# Exploring a nanobody interface, mutation by mutation

The target is a DUF3567 domain-containing protein from unclassified Betaproteobacteria.

Target sequence: MNVVFNSPYYQVLEYPEFNAFELVNHTRSTGALIQGEMASVLRANLQNLFAVDPTGEDVDEMIGGYEALMNLPVRYH

Starting nanobody, numbered sequentially along the chain: QVQLVESGGGLVQAGGSLRLSCAASGFTFNNYLLYWYRQAPGKEREWVAAIHVESGATEYADSVKGRFTISRDNAKNTVYLQMNSLKPEDTAVYYCYVYKRREYWGQGTQVTVSA

Folding the sequences together gives this model.
């Protein structure tokens, strides 16, 4: 498990062994497990974004596009 | 600037099919997720399907997997929701949604599935 990004608004955890990401919405205390093809897309997008030294706001903007998927309560691990 | 317009809703019997369209304008179909949401009477709005419009990668809510298919036609800036094997519990207003610095919602299209 790797912490890829953490801000006041979102946390992004990577699980390389499962080709998965966990996205956390700190404001709503909800999250999503992103797997499969969508995880591969997210990985490529994160790699491209971090290659250009982004601001925290740039990363928040990109992760915000996935916010609708973050609809499960973060009370189990 | 961003505008989303849904169409294709209507009345259909259980087991039937409908195809919804979401015509999008005001942004380029590239690195964005477009969503279909629905809201049944007395319930909260819930997401149904998502597509990453550039790559075609999709996600579905468990309640619709195997019955609904989200797709896109980037030349027409349009996202579709093919709804098969419709059930009365699929009755809702269906909304198209995208996040680009803020939330953008379409006006919604009513889908009614009769027993």
């Amino acid at each position: 498990m790797n912490v890829v990004f953490n801000s006041p608004y979102y946390q992004v955890l990577e699980y390389p062994e499962f080709n998965a990401f966990e996205l956390v919405n700190h404001t709503r205390s909800t999250g999503a497990l992103i797997q499969g093809e969508m995880a591969s897309v997210l990985r490529a997008n994160l790699q491209n974004l971090f290659a250009v030294d982004p601001t925290g706001e740039d990363v928040d903007e990109m992760i915000g596009g996935y916010e609708a998927l973050m609809n499960l309560p973060v009370r189990y691990h | 600037q961003v505008q989303l317009v849904e169409s294709g809703g209507g009345l259909v019997q259980a087991g039937g099919s409908l195809r919804l369209s979401c015509a999008a304008s005001g942004f380029t179909f590239n690195n964005y997720l477009l969503y279909w949401y629905r809201q049944a009477p007395g319930k909260e709005r819930e997401w149904v399907a998502a597509i990453h419009v550039e790559s075609g990668a999709t996600e579905y809510a468990d309640s619709v997997k195997g019955r609904f298919t989200i797709s896109r036609d980037n030349a027409k800036n349009t996202v579709y929701l093919q709804m098969n094997s419709l059930k009365p519990e699929d009755t809702a207003v269906y909304y198209c949604y995208v996040y680009k610095r803020r939330e953008y919602w379409g006006q919604g299209t009513q889908v009614t599935v009769s027993a």

All structures and outcomes here are computed predictions, not laboratory measurements.

## Trial 1: Thr58Leu

True or false: Thr58Leu strengthens predicted binding.

Prediction: False; it is essentially unchanged.

Thr58, in the binder's CDR2 loop, only grazes the target's Met38, and leucine does the same. Extra hydrophobic surface seems to offer little at this fringe position. The starting design remains the baseline.

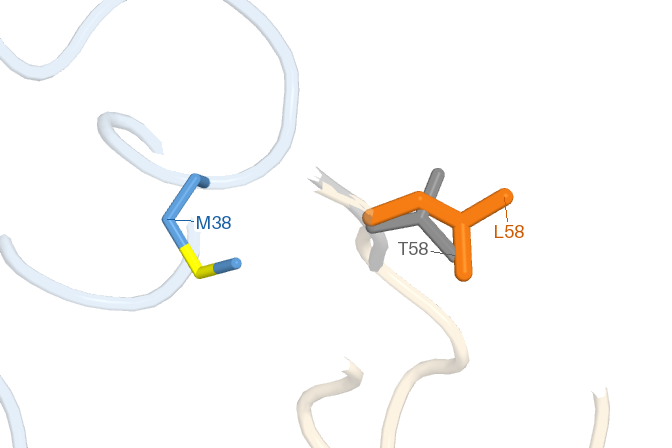
Thr58Leu beside target Met38, with the old side chain in gray, the new one in orange and the target in blue. Here and below, any dashes link polar atoms that lie close in one sampled model; some don't hold up in repeat predictions, and the text doesn't count them.

## Trial 2: Leu33Tyr and Arg101Trp

Is the variant with Leu33Tyr and Arg101Trp better, worse or tied?

Prediction: Far worse.

In the baseline, CDR1's Leu33 rests against target Met38 and Tyr66, while CDR3's Arg101 makes a backbone hydrogen bond to target Glu61. With both aromatics installed, the binder cannot be placed reliably. Crowding is plausible, but either mutation could be responsible, and neither is kept.

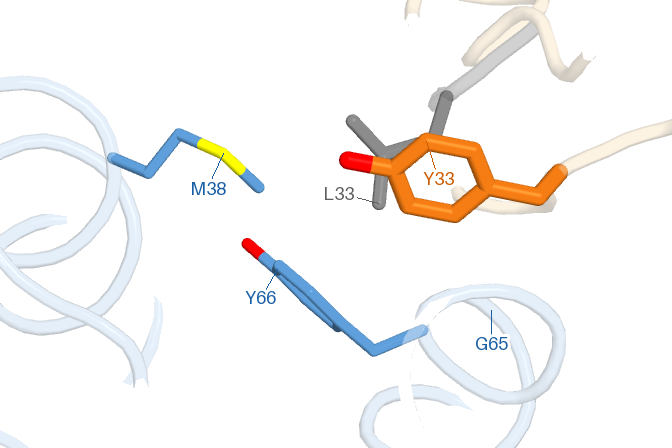
Leu33Tyr with target Met38, Gly65 and Tyr66.

## Trial 3: Tyr35Ile and Tyr99Pro

Is complex formation favored or disfavored by Tyr35Ile with Tyr99Pro?

Prediction: Disfavored.

CDR1's Tyr35 hydrogen-bonds to the backbone of target Gly65 and lies against Ala68 and Leu69. Isoleucine has no hydroxyl and hardly reaches them. In CDR3, Tyr99 covers target Gly64 and Gly65, whereas proline retains only Gly65 and may constrain the loop. Both mutations are dropped.

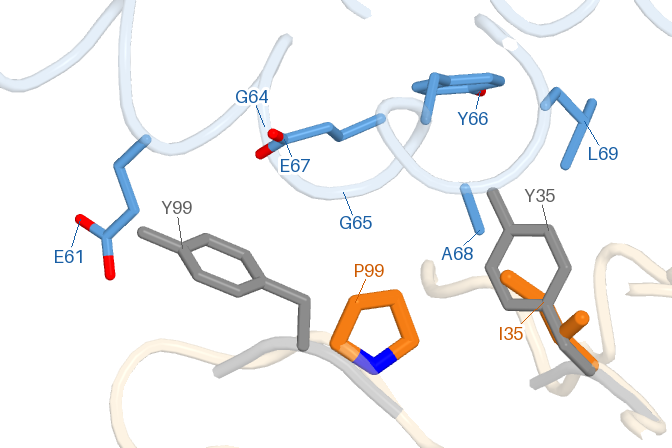
Tyr35Ile and Tyr99Pro with target Glu61 and Gly64 through Leu69.

## Trial 4: Tyr35Asn

How does Tyr35Asn change the binder's engagement with the target?

Prediction: It strengthens engagement.

Asparagine gives up the hydrogen bond to target Gly65 and only brushes Ala68. However, the binder's Leu33 now reaches target Leu69, which Tyr35 previously contacted. Removing the ring may let that hydrophobic neighbor settle more snugly. Tyr35Asn joins the baseline.

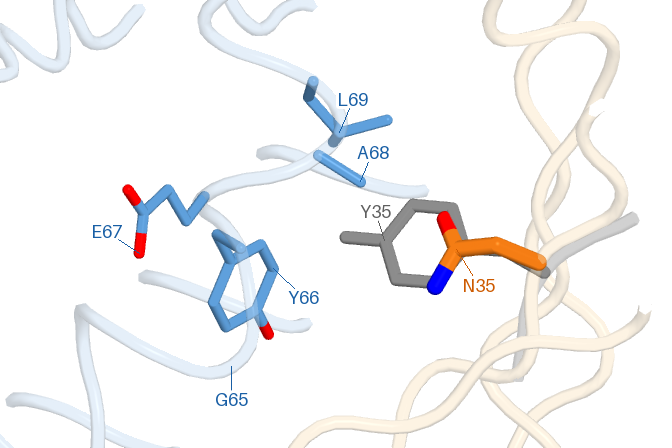
Tyr35Asn with target residues Gly65 through Leu69.

## Trial 5: Leu33Gly

If we introduce Leu33Gly, should we expect the binder to improve?

Prediction: No, expect a steep decline.

Glycine removes the side chain that spans target Met38, Tyr66 and Leu69, and no dependable binding arrangement emerges. As this is the only mutation, Leu33 looks like a hydrophobic anchor, and it stays.

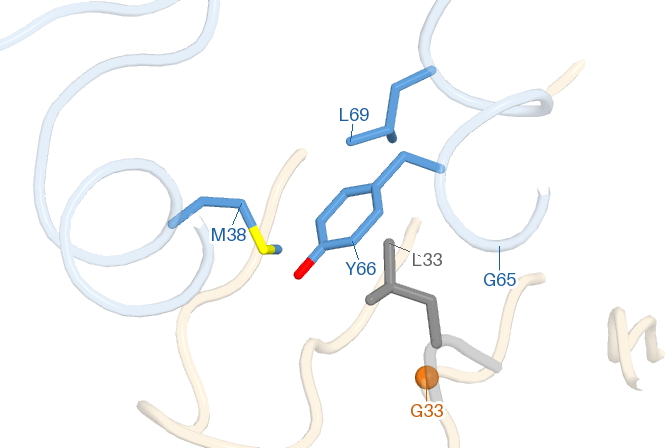
Leu33Gly, overlaid on the baseline's pose, with target Met38, Gly65, Tyr66 and Leu69.

## Trial 6: Thr58Val and Tyr97Asp

Does Thr58Val with Tyr97Asp improve, impair or maintain binding?

Prediction: It likely impairs binding.

Valine, like threonine, just skims target Met38. In CDR3, Tyr97 lightly touches target Ala68, while aspartate makes no lasting contact. These small differences do not explain the decline. The baseline stands.

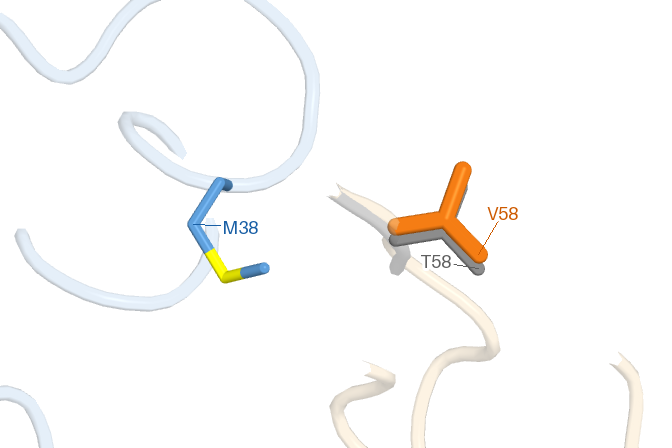
Thr58Val beside target Met38.

## Trial 7: Leu33Arg and Thr58Asn

True or false: Leu33Arg with Thr58Asn strengthens predicted binding.

Prediction: False; it gets much weaker.

The binder's placement becomes uncertain. Arginine brings a long, charged side chain to the target's hydrophobic Met38, Tyr66 and Leu69 patch. That makes it a likelier cause than the peripheral Thr58Asn, though the two are not separated. Both are discarded.

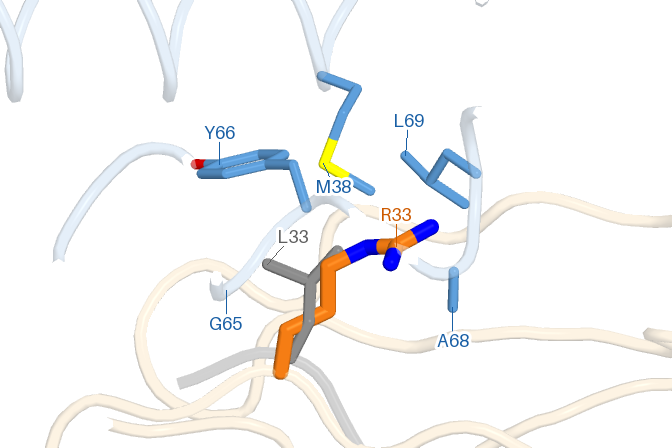
Leu33Arg, overlaid on the baseline's pose, with target residues including Met38, Tyr66 and Leu69.

## Trial 8: Phe29Asp and Tyr97Thr

Better, worse or tie: which describes Phe29Asp with Tyr97Thr?

Prediction: Better.

Position 29, in CDR1, has no stable target contact before or after, and Thr97 loses tyrosine's faint touch on target Ala68. Meanwhile, the binder's Asn35 settles against Ala68. The benefit may be indirect, and neither mutation can claim it alone. Both enter the baseline.

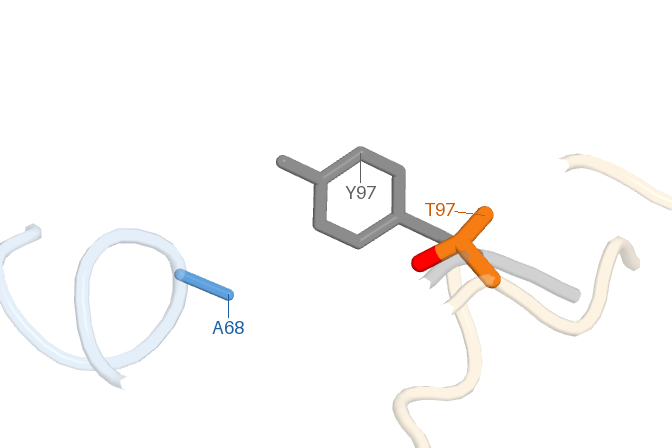
Tyr97Thr with target Ala68.

## Trial 9: Ser55Leu and Arg101Lys

Do Ser55Leu and Arg101Lys together favor or disfavor complex formation?

Prediction: They disfavor it.

In CDR2, Leu55 turns serine's glancing contact with target Val41 into fuller packing. Lys101 keeps arginine's positive charge and, like it, lies against target Glu61. These contacts leave the setback unexplained, and the pair is dropped.

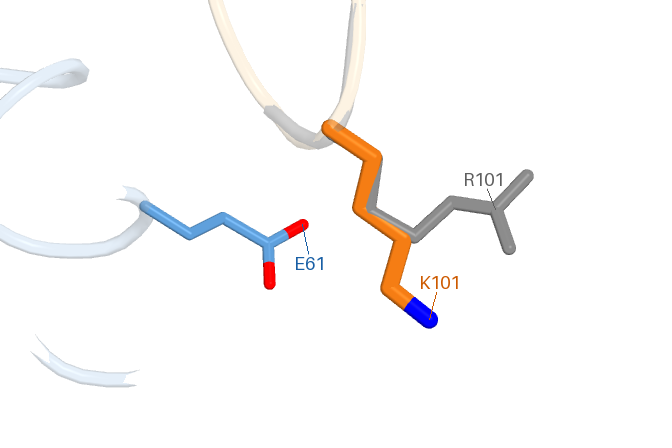
Arg101Lys beside target Glu61.

## Trial 10: Asn35Tyr

How does the reversal Asn35Tyr change engagement?

Prediction: It weakens engagement.

Tyrosine recovers its hydrogen bond to the target's Gly65 backbone and its packing with Ala68 and Leu69. In exchange, binder Leu33 loses target Leu69, and framework Trp47 loses target Ala68. The ring appears to make its contacts at its neighbors' expense, so Asn35 stays.

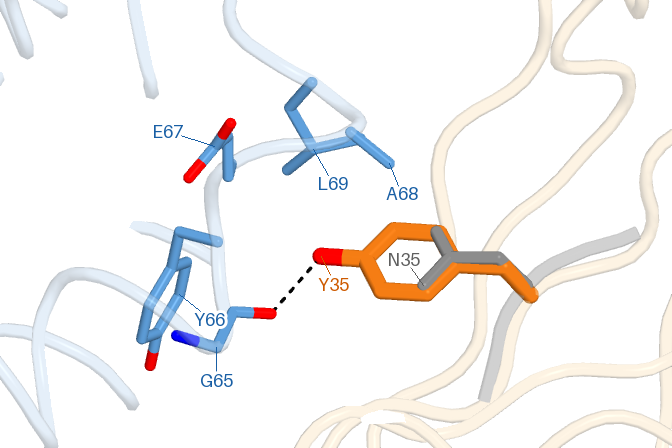
Asn35Tyr with target residues Gly65 through Leu69.

## Trial 11: Leu33Asp

Should we expect Leu33Asp to improve the binder?

Prediction: No, expect a large decline.

Aspartate is fairly close to leucine in shape, yet it yields no trustworthy model of the complex. Burying a carboxylate against target Met38, Tyr66 and Leu69 would probably strip away its water with little compensation. Leu33 is retained.

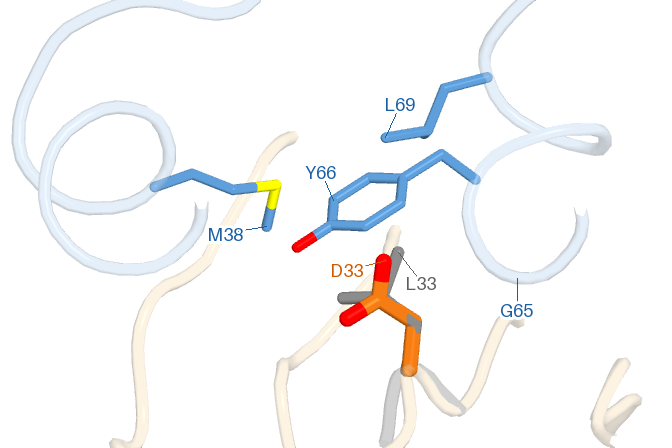
Leu33Asp with target Met38, Gly65, Tyr66 and Leu69.

## Trial 12: Thr58Trp and Tyr99Lys

Is binding improved, impaired or maintained by Thr58Trp with Tyr99Lys?

Prediction: Likely improved.

Lys99 keeps tyrosine's contact with target Gly64, gives up Gly65 and forms a salt bridge with Glu67. Trp58, despite its size, still only grazes target Met38. Charge pairing is a tempting explanation, but the mutations are not tested apart. Both join the baseline.

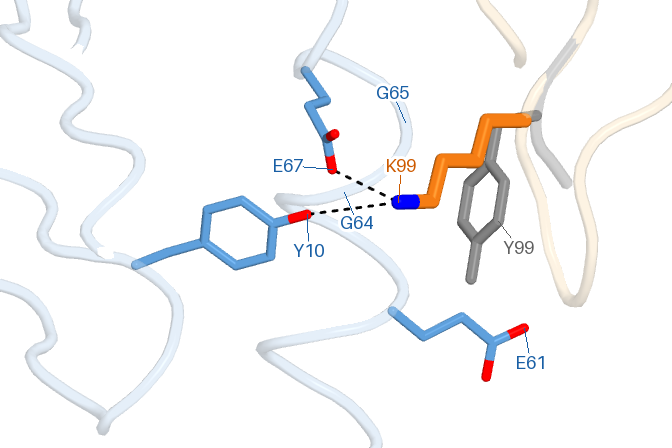
Tyr99Lys with target Tyr10, Glu61, Gly64, Gly65 and Glu67.

## Trial 13: Leu33Ile and Arg101Met

True or false: Leu33Ile with Arg101Met strengthens predicted binding.

Prediction: False; it stays about the same.

Ile33 holds target Met38 and Tyr66 but lets go of Leu69, while binder His52 picks up Met38, perhaps compensating. Met101 rests against target Glu61 as arginine does, suggesting that a positive charge is optional there. The baseline is unchanged.

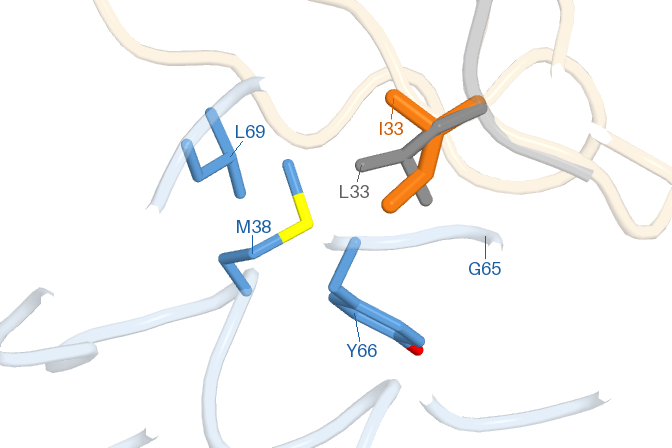
Leu33Ile with target Met38, Gly65, Tyr66 and Leu69.

## Trial 14: Asn35Tyr and Lys99Tyr

Does Asn35Tyr with Lys99Tyr come out better, worse or tied?

Prediction: Far worse.

Tyr35 again hydrogen-bonds to target Gly65, and binder Leu33 again loses target Leu69. Tyr99 trades the salt bridge with target Glu67 for contact with Gly65. The drop exceeds that of Asn35Tyr alone, hinting that Tyr99 adds a cost, although the baselines differ. Neither reversal is kept.

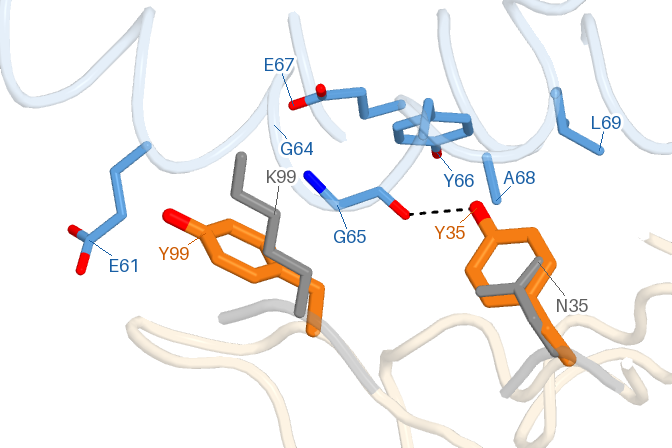
Asn35Tyr and Lys99Tyr with target Glu61 and Gly64 through Leu69.

## Trial 15: Lys99Ser and Arg101Gly

Is complex formation favored or disfavored by Lys99Ser with Arg101Gly?

Prediction: Neither; it is essentially unaffected.

Ser99 loses the salt bridge to target Glu67 and merely skims Gly64 and Gly65, while Gly101 scarcely meets target Glu61. The bridge therefore looks dispensable here, so charge pairing may not explain the gain in trial 12. The baseline keeps Lys99 and Arg101.

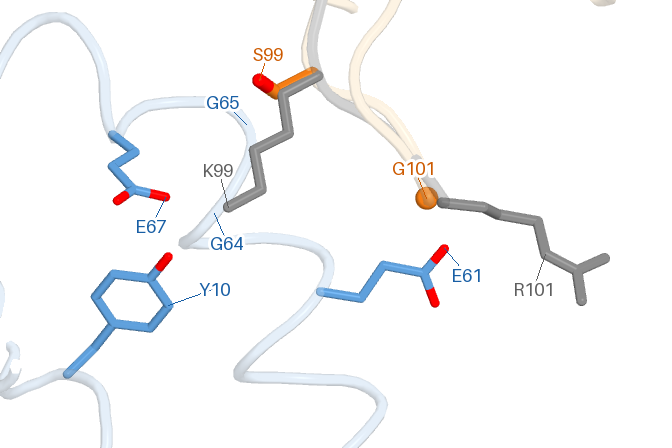
Lys99Ser and Arg101Gly with target Tyr10, Glu61, Gly64, Gly65 and Glu67.

## Trial 16: Leu33Val and Ala57Val

What do Leu33Val and Ala57Val do to engagement?

Prediction: They weaken it greatly.

In CDR2, Val57 adds target Val41 to alanine's contacts with Glu37 and Met38, and binder Arg101 regains its backbone hydrogen bond to target Glu61. But the shorter Val33 keeps only target Tyr66, losing Met38 and Leu69. A diminished anchor may outweigh those gains, or Val57 may crowd the interface. Both are rejected.

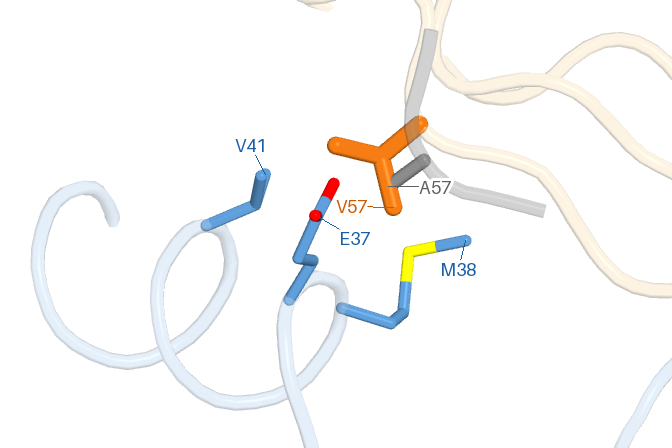
Ala57Val with target Glu37, Met38 and Val41.

## Trial 17: Asn31Tyr and Leu33Val

If we introduce Asn31Tyr and Leu33Val, should the binder improve?

Prediction: No, expect a sharp decline.

CDR1's Asn31 hydrogen-bonds to target Asn45, whereas tyrosine finds no consistent partner. Val33 again reaches only target Tyr66. Its presence in both this trial and the previous one casts suspicion on valine without isolating its effect. The baseline holds.

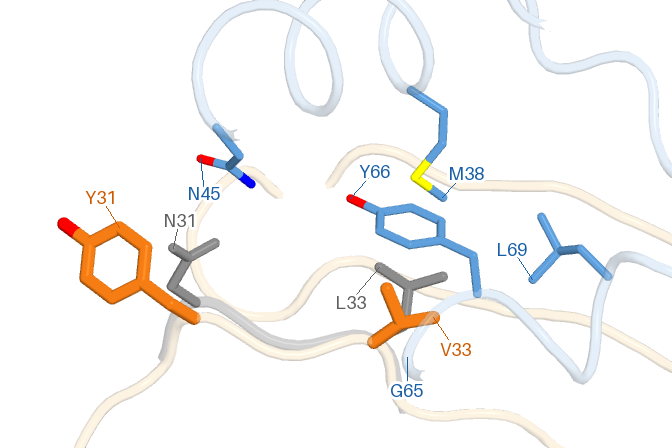
Asn31Tyr and Leu33Val with target Met38, Asn45, Gly65, Tyr66 and Leu69.

## Trial 18: Leu33Tyr and Lys99Tyr

Does Leu33Tyr with Lys99Tyr improve, impair or maintain binding?

Prediction: It likely impairs binding severely.

The complex is too uncertain to assign new contacts. Tyr99 cannot form lysine's salt bridge with target Glu67, and, as in trial 2, Tyr33 may be too bulky for the patch around target Met38 and Tyr66. Neither is adopted.

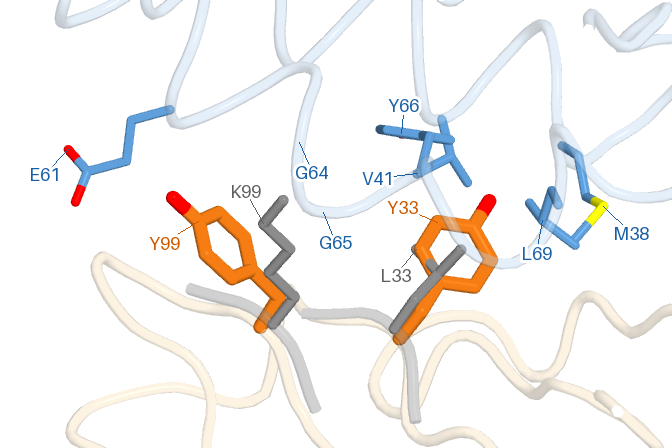
Leu33Tyr and Lys99Tyr with target residues including Met38, Gly64, Gly65, Tyr66 and Leu69.

## What this target wants from a binder

The best design comes from trial 12 and carries Phe29Asp, Tyr35Asn, Thr58Trp, Tyr97Thr and Tyr99Lys. It is predicted to be far better than the start, with a confidently modelled interface.

Final sequence: QVQLVESGGGLVQAGGSLRLSCAASGFTDNNYLLNWYRQAPGKEREWVAAIHVESGAWEYADSVKGRFTISRDNAKNTVYLQMNSLKPEDTAVYYCTVKKRREYWGQGTQVTVSA

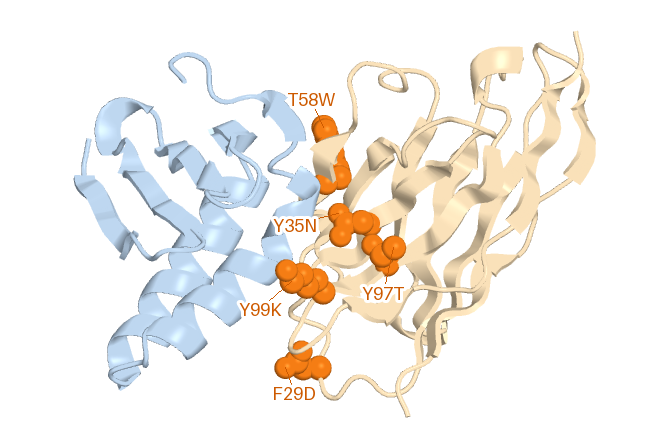
The final complex, with the target in pale blue, the binder in pale orange and side chains that differ from the start as orange spheres.

Above all, the predictions favor a medium-sized aliphatic side chain at binder position 33, facing target Met38, Tyr66 and Leu69. Leucine fits, and isoleucine appears tolerated. Avoid glycine and aspartate, and probably valine, arginine and tyrosine, which fare badly in paired mutations. At nearby position 35, compact asparagine is favored over tyrosine, apparently because it lets its neighbors pack.

Around this center, the binder's Tyr37, Trp47 and Glu59 together cover target Ala68 and Leu69. Binder Asn31, His52 and Ala57 meet the target's helical surface at Asn45, Val41, and Glu37 with Met38, respectively. These positions are not tested individually, so the cautious choice is to preserve them, including a hydrogen-bonding side chain at 31 and a small one at 57.

CDR3 appears more forgiving. Lys99 and Arg101 face acidic target residues, but serine and glycine together do about as well, while variants restoring Tyr99 fare poorly. The predictions also support keeping Asp29, Thr97 and Trp58, which arrive in beneficial pairs despite making little or no contact with the target.